Designing a nanobody against an ABM domain-containing protein

The target, an ABM domain-containing protein from Alphaproteobacteria: MSLSVFATIHPKPDCFDEARDAILGILDDTRAEAGCQHFTLHRNADSGTLHLTEIWDDQAAFDAHHAQAYTRAVFERYEHLLAAPVKLTFMHPLA

The starting nanobody, numbered sequentially along its chain: EVQVVESGGGLVQPGGSLRLSCAASGFSFSPGKGLMAWYRQAPGNQHERVAIILPYGLTEYRDSVKGRFTISRDNAKNTGYLQMNSLKSEDTAVYYCATIEADEAKPGKANYYWGQGTQVTVSS

Predicted starting complex, target first:
Amino acid sequence: MSLSVFATIHPKPDCFDEARDAILGILDDTRAEAGCQHFTLHRNADSGTLHLTEIWDDQAAFDAHHAQAYTRAVFERYEHLLAAPVKLTFMHPLA
Amino acid sequence: EVQVVESGGGLVQPGGSLRLSCAASGFSFSPGKGLMAWYRQAPGNQHERVAIILPYGLTEYRDSVKGRFTISRDNAKNTGYLQMNSLKSEDTAVYYCATIEADEAKPGKANYYWGQGTQVTVSS
Repeated sequence: MSLSVFATIHPKPDCFDEARDAILGILDDTRAEAGCQHFTLHRNADSGTLHLTEIWDDQAAFDAHHAQAYTRAVFERYEHLLAAPVKLTFMHPLA
Repeated sequence: EVQVVESGGGLVQPGGSLRLSCAASGFSFSPGKGLMAWYRQAPGNQHERVAIILPYGLTEYRDSVKGRFTISRDNAKNTGYLQMNSLKSEDTAVYYCATIEADEAKPGKANYYWGQGTQVTVSS
């Protein structure tokens, strides 16, 4: 059963561009992962937050993504860039 | 070789608590390195994930255990934990710890390293 994820990222003031660029830098590698069906970065239309919409083949595919060195490097950078921890909402498709 | 050993299971009454431990060897936990998860399996059922620690301390829980279970790890001791509070009979299962690392040879794949499991029985 596929796993859908909605991520919310809260950059500190003056850190939006760097937080955005950290995710942009891993788009190609992430989309090339065998279990990645969808991975798209958005900015919130009204606030300074970033959002990811993601679809994975299953939980193991999501875990494999988070085990990758390039993903871990983003989280390491994010320790210094975010005003709050990344929030994840896990979902299963109804349609 | 990565090895994982669970401990801390036992018999407990409904409403009780247990703390499971997951001792890992063959690699070291460090900030942002490796993922650690707890799974469980009751007789006749498939494995289900109970909780996971993602990079830099992000945690996720199965809905049925949210608010009752807490996953943690001590990187210096190379040990993970599952604090289980307000236990219910439906929590009865063998609990398995897994560590998860990226597969160096197969981009986008991960390797799971499982322990032997520890029995948790919730019974009056």

All structures and binding outcomes here are predictions, with no experimental measurements behind them.

1. The first mutant is P55A/K109I. Binder Pro55, in CDR2, rests against target His66, Arg72 and Phe75, while Lys109, in CDR3, grazes target Ala34, Ala64 and Gln68. What the pair produces is tighter predicted binding, and it becomes the parent sequence, the basis for further changes. Ala55 keeps Arg72 and Phe75, and Ile109 brushes only Ala64. These contacts do not explain the gain, and neither change can be credited alone.

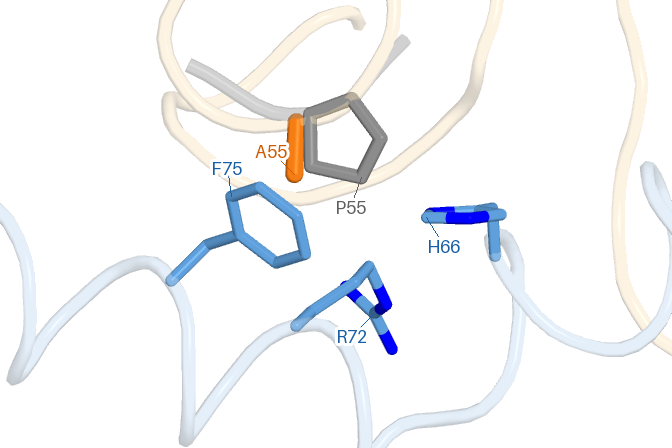
P55A beside target His66, Arg72 and Phe75, with the old side chain gray, the new one orange and target residues blue. These views use one predicted model apiece and draw its polar contacts as dashes; the discussion ignores those that don't recur across predictions.

2. G32D/K33D/L35A alters CDR1. The backbone of binder Gly32 hydrogen-bonds to target Arg72, which Lys33 grazes, and binder Leu35 lies against target Asp63, His66 and Ala67. Predicted consequence: greatly weakened binding. No reliable complex emerges. Lost leucine packing and added negative charge near an acidic surface are both plausible causes.

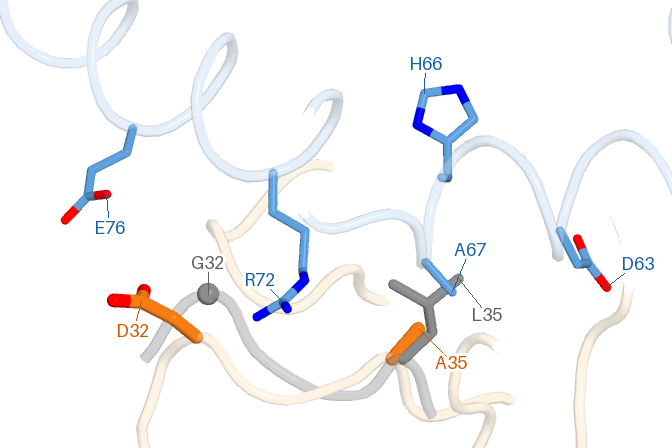
L35A and G32D with target Asp63, His66, Ala67, Arg72 and Glu76.

3. G32I/Y56N/G108I spans all three binder loops. Gly32 bonds to target Arg72, Tyr56 meets target Phe75 and Glu76, and Gly108 skims target Glu33, Ala34, Ala61, Ala64 and Gln68. The changes seem to hurt predicted binding badly. The mutant cannot be placed with confidence, perhaps because isoleucine crowds the glycine sites or asparagine cannot replace the aromatic ring.

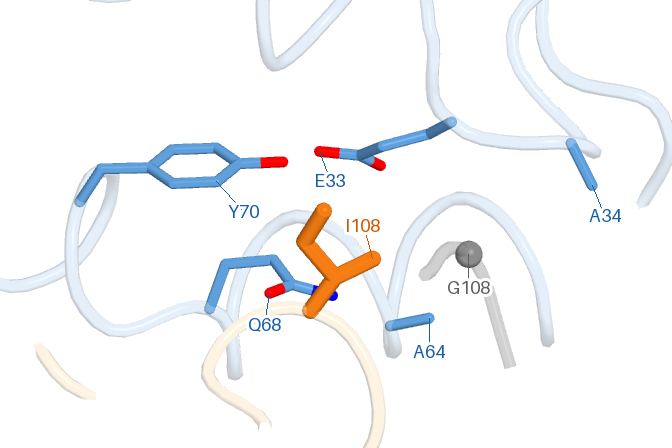
G108I, laid onto the pose of the parent sequence, with target Glu33, Ala34, Ala64, Gln68 and Tyr70.

4. L54I/L58F reshapes two CDR2 leucines. Leu54 touches target Phe62 and His66, and Leu58 touches target Phe75, Val86 and Leu88. For complex formation, the computed result is a loss. Ile54 trades Phe62 for Phe75, Phe58 keeps only Phe75, and binder Ala102 leaves target Gln68. Both replacements are hydrophobic, so shape probably matters at one or both sites.

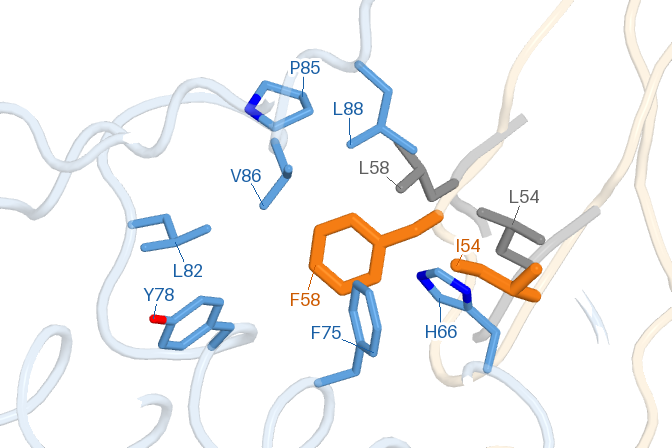
L58F and L54I with target His66, Phe75, Tyr78, Val86 and Leu88.

5. In A55F/E60M/A102L, the binder gives up Ala55, which meets target Arg72 and Phe75; Glu60, on target Leu88 and Phe90; and Ala102, on target Ala67 and Gln68. What this produces is far weaker predicted binding. With no trustworthy pose the cause is uncertain, though either alanine site may lack room for a large side chain.

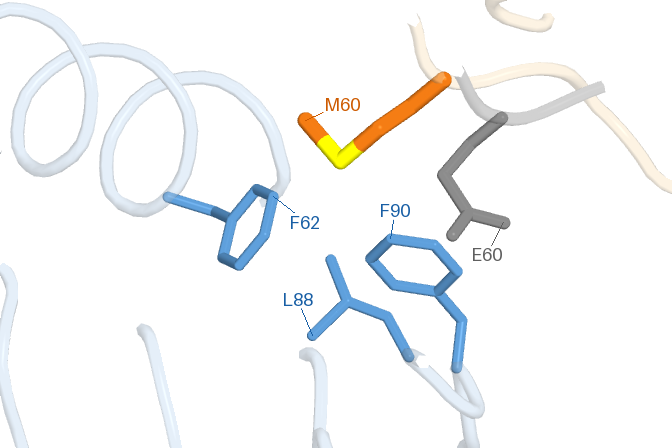
E60M with target Phe62, Leu88 and Phe90.

6. I100H changes a single CDR3 residue, an isoleucine lying against Asp63 on a target helix. Modelled consequence: severely weakened binding. No dependable arrangement of the complex is found. Although histidine can pair with aspartate, this site appears to need aliphatic packing that a flat, polar ring cannot supply.

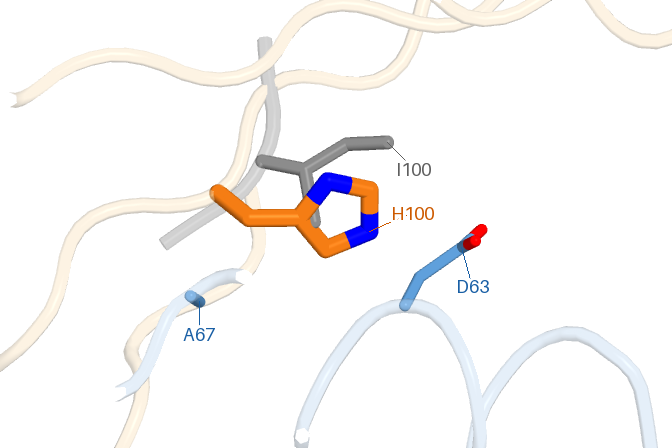
I100H with target Asp63 and Ala67.

7. G57I adds a side chain in CDR2, where glycine makes no lasting target contact. The change seems to help predicted binding, and it joins the parent sequence. Ile57 settles against target Phe75, Tyr78 and Glu79, while binder Ala55 releases target Arg72 and binder Tyr56 releases Phe75. Covering this partly aromatic helical surface probably outweighs those losses.

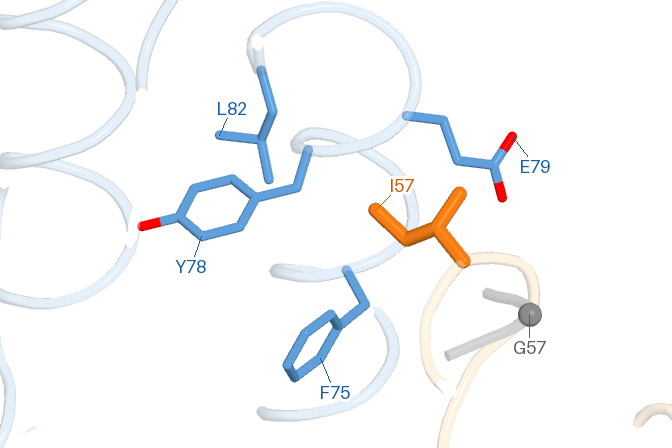
G57I with target Phe75, Tyr78, Glu79 and Leu82, the Gly57 binder laid onto the mutant's pose.

8. Y56F removes the hydroxyl from binder Tyr56, which now leans on target Glu79. The computed effect on complex formation is little or none, and the parent sequence stays. Phe56 makes the same contact, suggesting that the ring is sufficient.

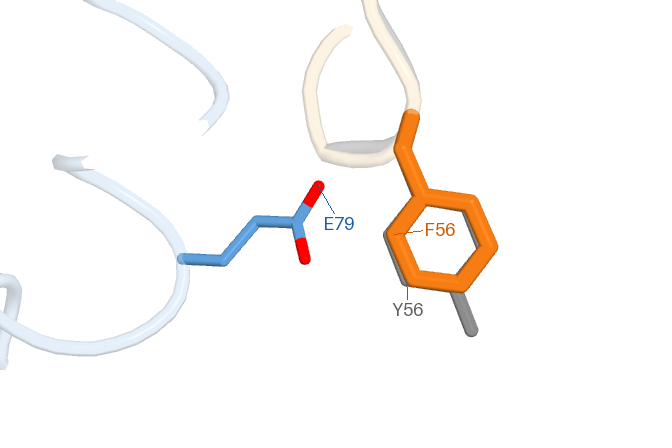
Y56F with target Glu79.

9. I57G/L58V trims two CDR2 residues: Ile57, on target Phe75, Tyr78 and Glu79, and Leu58, on target Phe75, Val86 and Leu88. What the trimming produces is weaker predicted binding. Gly57 holds no stable contact, Val58 reaches only Phe75, and binder Glu60 loses Leu88. Binder Ala55 regains target Arg72, and Tyr56 regains target Phe75 and Glu76, apparently without making up for the lost hydrophobic packing.

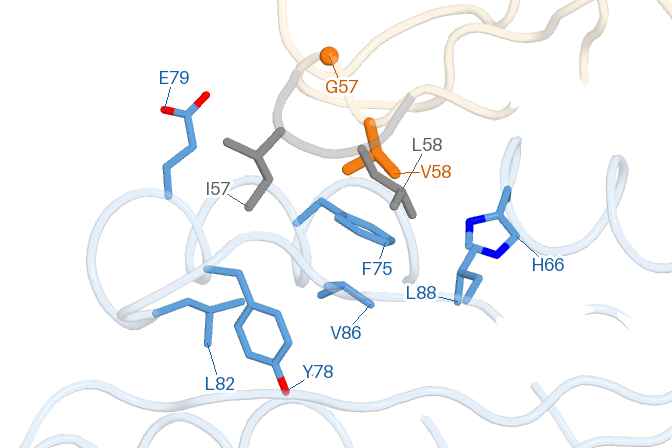
L58V and I57G with target Phe75, Tyr78, Glu79, Val86 and Leu88.

10. P107K replaces a CDR3 proline that touches Glu33 in a target loop. Expected consequence: roughly preserved binding, so the change is not kept. Lys107 forms a salt bridge with target Asp29, contacts target Ala32 and Glu33, and shares a backbone hydrogen bond with target Ala34. The cost of desolvating and ordering a lysine may offset these additions.

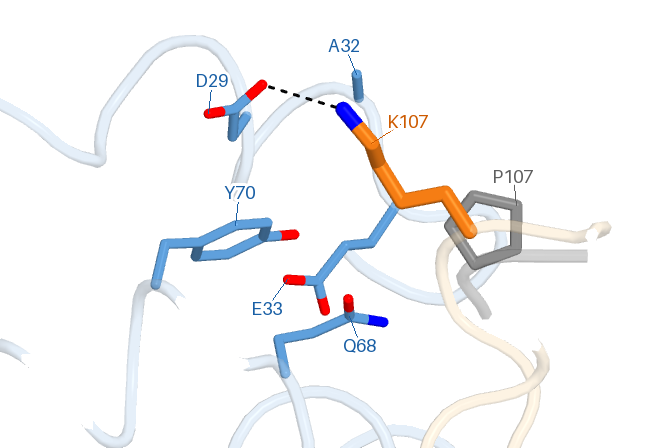
P107K with target Asp29, Ala32, Glu33, Gln68 and Tyr70.

11. G34P/E60D/I109K alters binder Gly34, which has no regular partner; Glu60, on target strand residues Leu88 and Phe90; and Ile109, which grazes target Ala64. The changes seem to hurt modelled binding. Pro34 and Lys109 match their predecessors' contacts, but the shorter Asp60 loses Leu88. Binder Ile57 leaves target Phe75 and Glu79, and binder Lys33 meets the like-charged target Arg72. Lost packing and repulsion may both contribute.

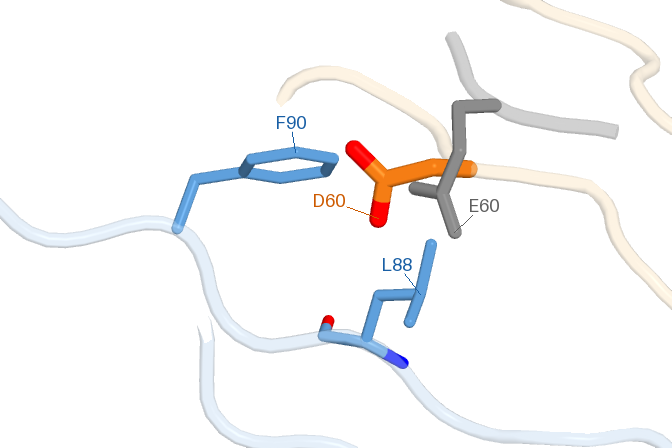
E60D with target Leu88 and Phe90.

12. Y56F/P107K combines changes at binder Tyr56, on target Glu79, and binder Pro107, on target Glu33. For complex formation, the prediction is no clear difference. Phe56 keeps Glu79, and Lys107 keeps Glu33 while adding the salt bridge to target Asp29 and the backbone bond to target Ala34. Two individually neutral changes remain neutral together.

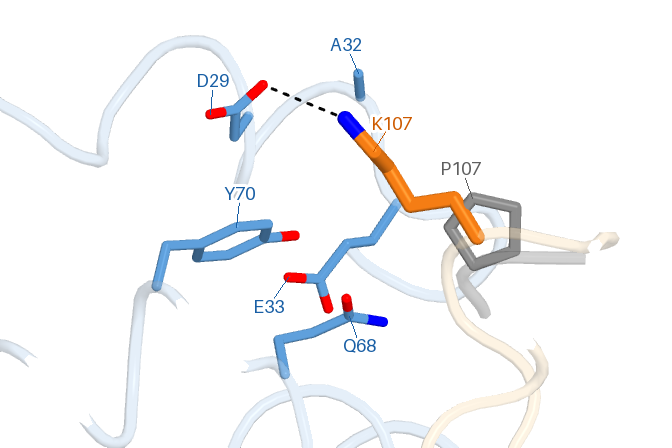
P107K in the double mutant, with target Asp29, Ala32, Glu33, Gln68 and Tyr70.

13. P31G/Y56F/P107K again replaces the residues on target Glu79 and Glu33, along with CDR1 Pro31, which has no persistent target contact. What the trio produces is essentially unaltered predicted binding. Gly31 finds no partner, Phe56 stays on Glu79, and Lys107 repeats its interactions while also touching target Ala32 and Tyr70. A wider footprint need not mean a better design.

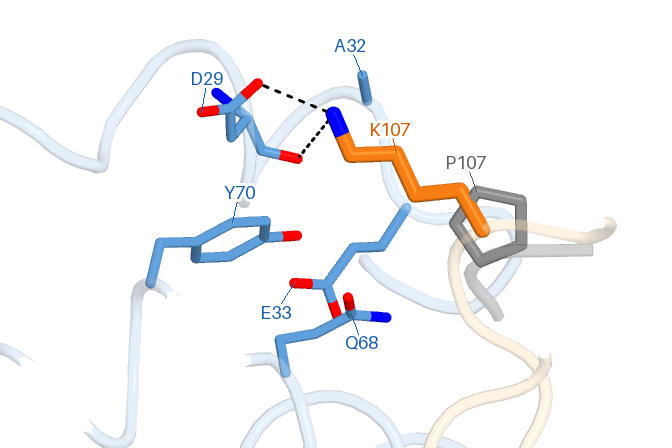
P107K in the triple mutant, with target Asp29, Ala32, Glu33, Gln68 and Tyr70.

14. L54F/I100L/Y112S changes three binder residues facing one target helix. Leu54 meets target Phe62 and His66, Ile100 meets target Asp63, and Tyr112 rests on target Ala60 and hydrogen-bonds to Asp63. Predicted consequence: weakened binding. Phe54 keeps both partners and adds Asp63, but Leu100 only skims Asp63 and target Ala67, and Ser112 disengages. A looser CDR3 hold on Asp63 is a likely cause, though no change is isolated.

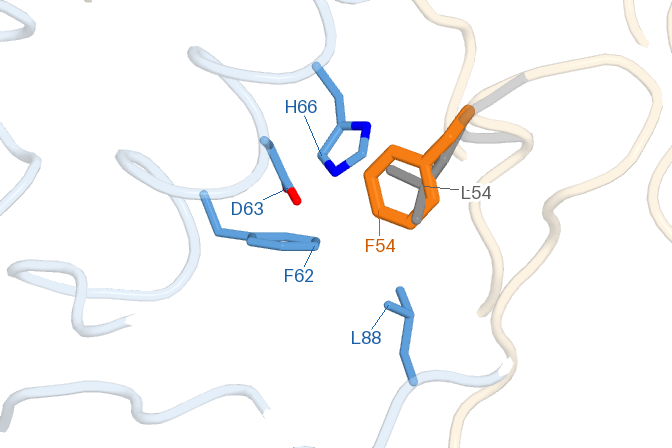
L54F with target Phe62, Asp63, His66 and Leu88.

15. P31G/P107K removes two binder prolines, Pro31 with no regular partner and Pro107 on target Glu33. The changes seem to do almost nothing to predicted binding. Lys107 again engages target Asp29, Ala32, Glu33 and Ala34, while binder Ile57 slips off target Phe75 and Tyr78. These shifts may cancel, or may simply matter little.

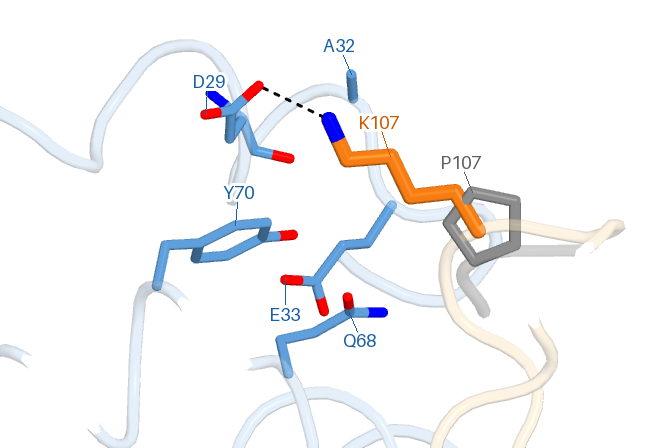
P107K with target Asp29, Ala32, Glu33, Gln68 and Tyr70.

16. Y56F/K106V/P107K replaces binder Tyr56, on target Glu79; Pro107, on target Glu33; and its CDR3 neighbor Lys106, which has no lasting target contact. The computed result for complex formation is a gain, and all three enter the parent sequence. Phe56 keeps Glu79, Val106 stays unengaged, and Lys107 bridges to target Asp29, bonds to target Ala34 and touches target Ala32, Glu33 and Tyr70. Only K106V separates this from mutant 12, so it makes the difference in this background. Direct contacts do not explain why; valine may steady the loop or relieve repulsion between adjacent lysines.

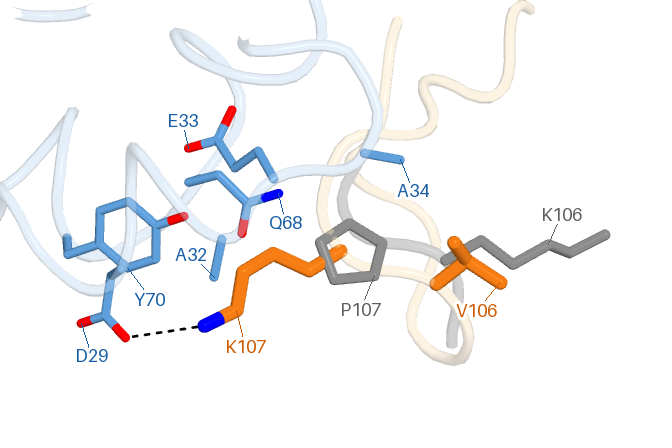
P107K and K106V with target Asp29, Ala32, Glu33, Ala34, Gln68 and Tyr70.

17. L54T puts a smaller, polar residue where binder Leu54 meets target Phe62 and His66. What it produces is much weaker predicted binding. Thr54 merely brushes His66, and CDR2 rearranges: Ala55 and Ile57 lose target Phe75, Ile57 also loses target Tyr78, and Phe56 picks up target Arg72, Phe75 and Glu76. Leucine probably anchors the loop. Isoleucine, also beta-branched, likewise misses Phe62 in mutant 4.

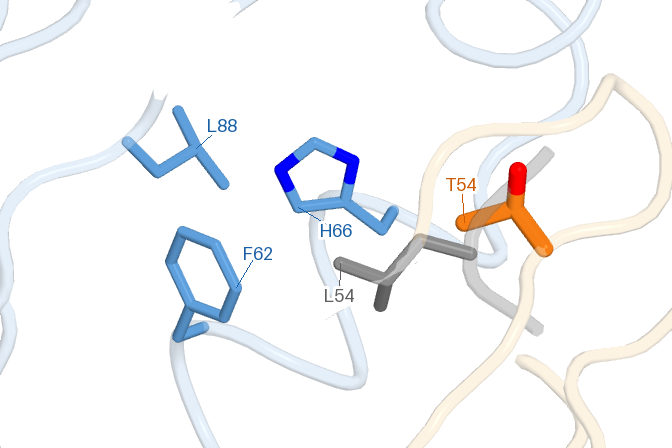
L54T with target Phe62, His66 and Leu88.

18. I57G/K107P restores two starting residues. Binder Ile57 covers target Phe75, Tyr78 and Glu79, and Lys107 engages target Asp29, Ala32, Glu33, Ala34 and Tyr70. Computed consequence: greatly weakened binding. Gly57 has no stable partner, although binder Phe56 gains Phe75, and Pro107 retains only Glu33 and the Ala34 backbone bond. Losing isoleucine probably costs, as mutant 7 implies, but the lysine's share cannot be separated.

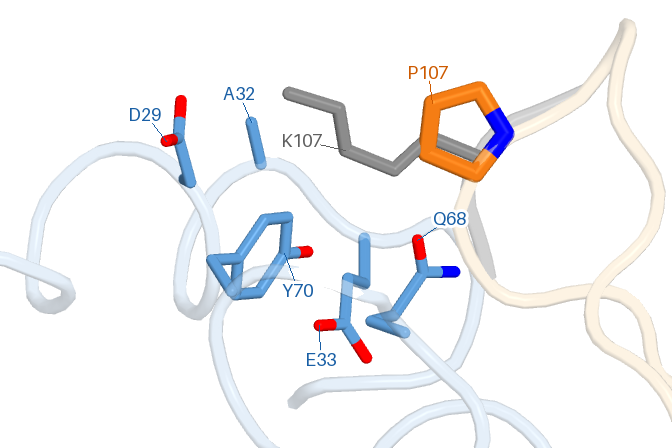
K107P with target Asp29, Ala32, Glu33, Gln68 and Tyr70.

19. L35K/L54P/F56W replaces binder Leu35, on target Asp63, His66 and Ala67; Leu54, on target Phe62 and His66; and Phe56, on target Glu79. The changes seem to hurt predicted binding severely. No convincing pose results. Removing both leucines from around His66 is a plausible cause, and proline may also distort CDR2.

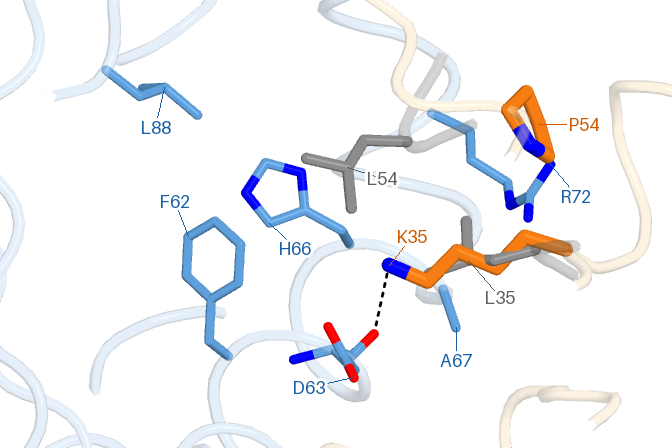
L35K and L54P with target Phe62, Asp63, His66, Ala67, Arg72 and Leu88.

The best design overall is mutant 16, which carries P55A/Y56F/G57I/K106V/P107K/K109I relative to the start. Its interface is modelled with confidence, and its predicted binding is far better than that of the starting nanobody.

Its sequence: EVQVVESGGGLVQPGGSLRLSCAASGFSFSPGKGLMAWYRQAPGNQHERVAIILAFILTEYRDSVKGRFTISRDNAKNTGYLQMNSLKSEDTAVYYCATIEADEAVKGIANYYWGQGTQVTVSS

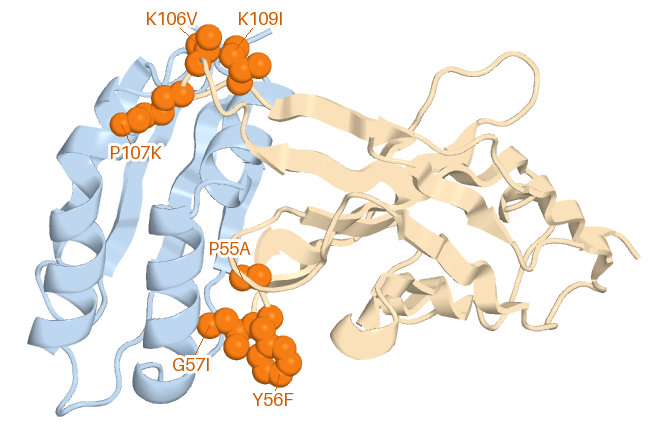
The whole final complex, with the target pale blue, the binder pale orange and side chains that differ from the start as orange spheres.

The predictions favor a binder that fits closely along the target helix from Gln59 to Ala67. Single changes support leucine at binder position 54, against target Phe62 and His66, and isoleucine at 100, against target Asp63. Binder Leu35, Ala102 and the hydrogen-bonding Tyr112 also line this helix, though the evidence for them comes from combined changes. Framework Arg49, never varied, adds a salt bridge to Asp63.

They also favor aliphatic CDR2 side chains around target Phe75, with binder Ile57 extending to target Tyr78 and Glu79, and binder Leu58 to target Val86 and Leu88. Binder Glu60 has the length to reach both target Leu88 and Phe90. Position 55 suits a small residue, and 56 accepts tyrosine or phenylalanine. In CDR3, Lys107 complements target Asp29, but a predicted gain appears only in the mutant that also carries Val106.

The predictions argue against threonine at binder position 54, histidine at 100 and glycine at 57. Less certainly, since these changes come in groups, they discourage acidic residues at 32 and 33, bulky ones at 55, 102 and 108, and shorter side chains at 35, 58, 60 and 112.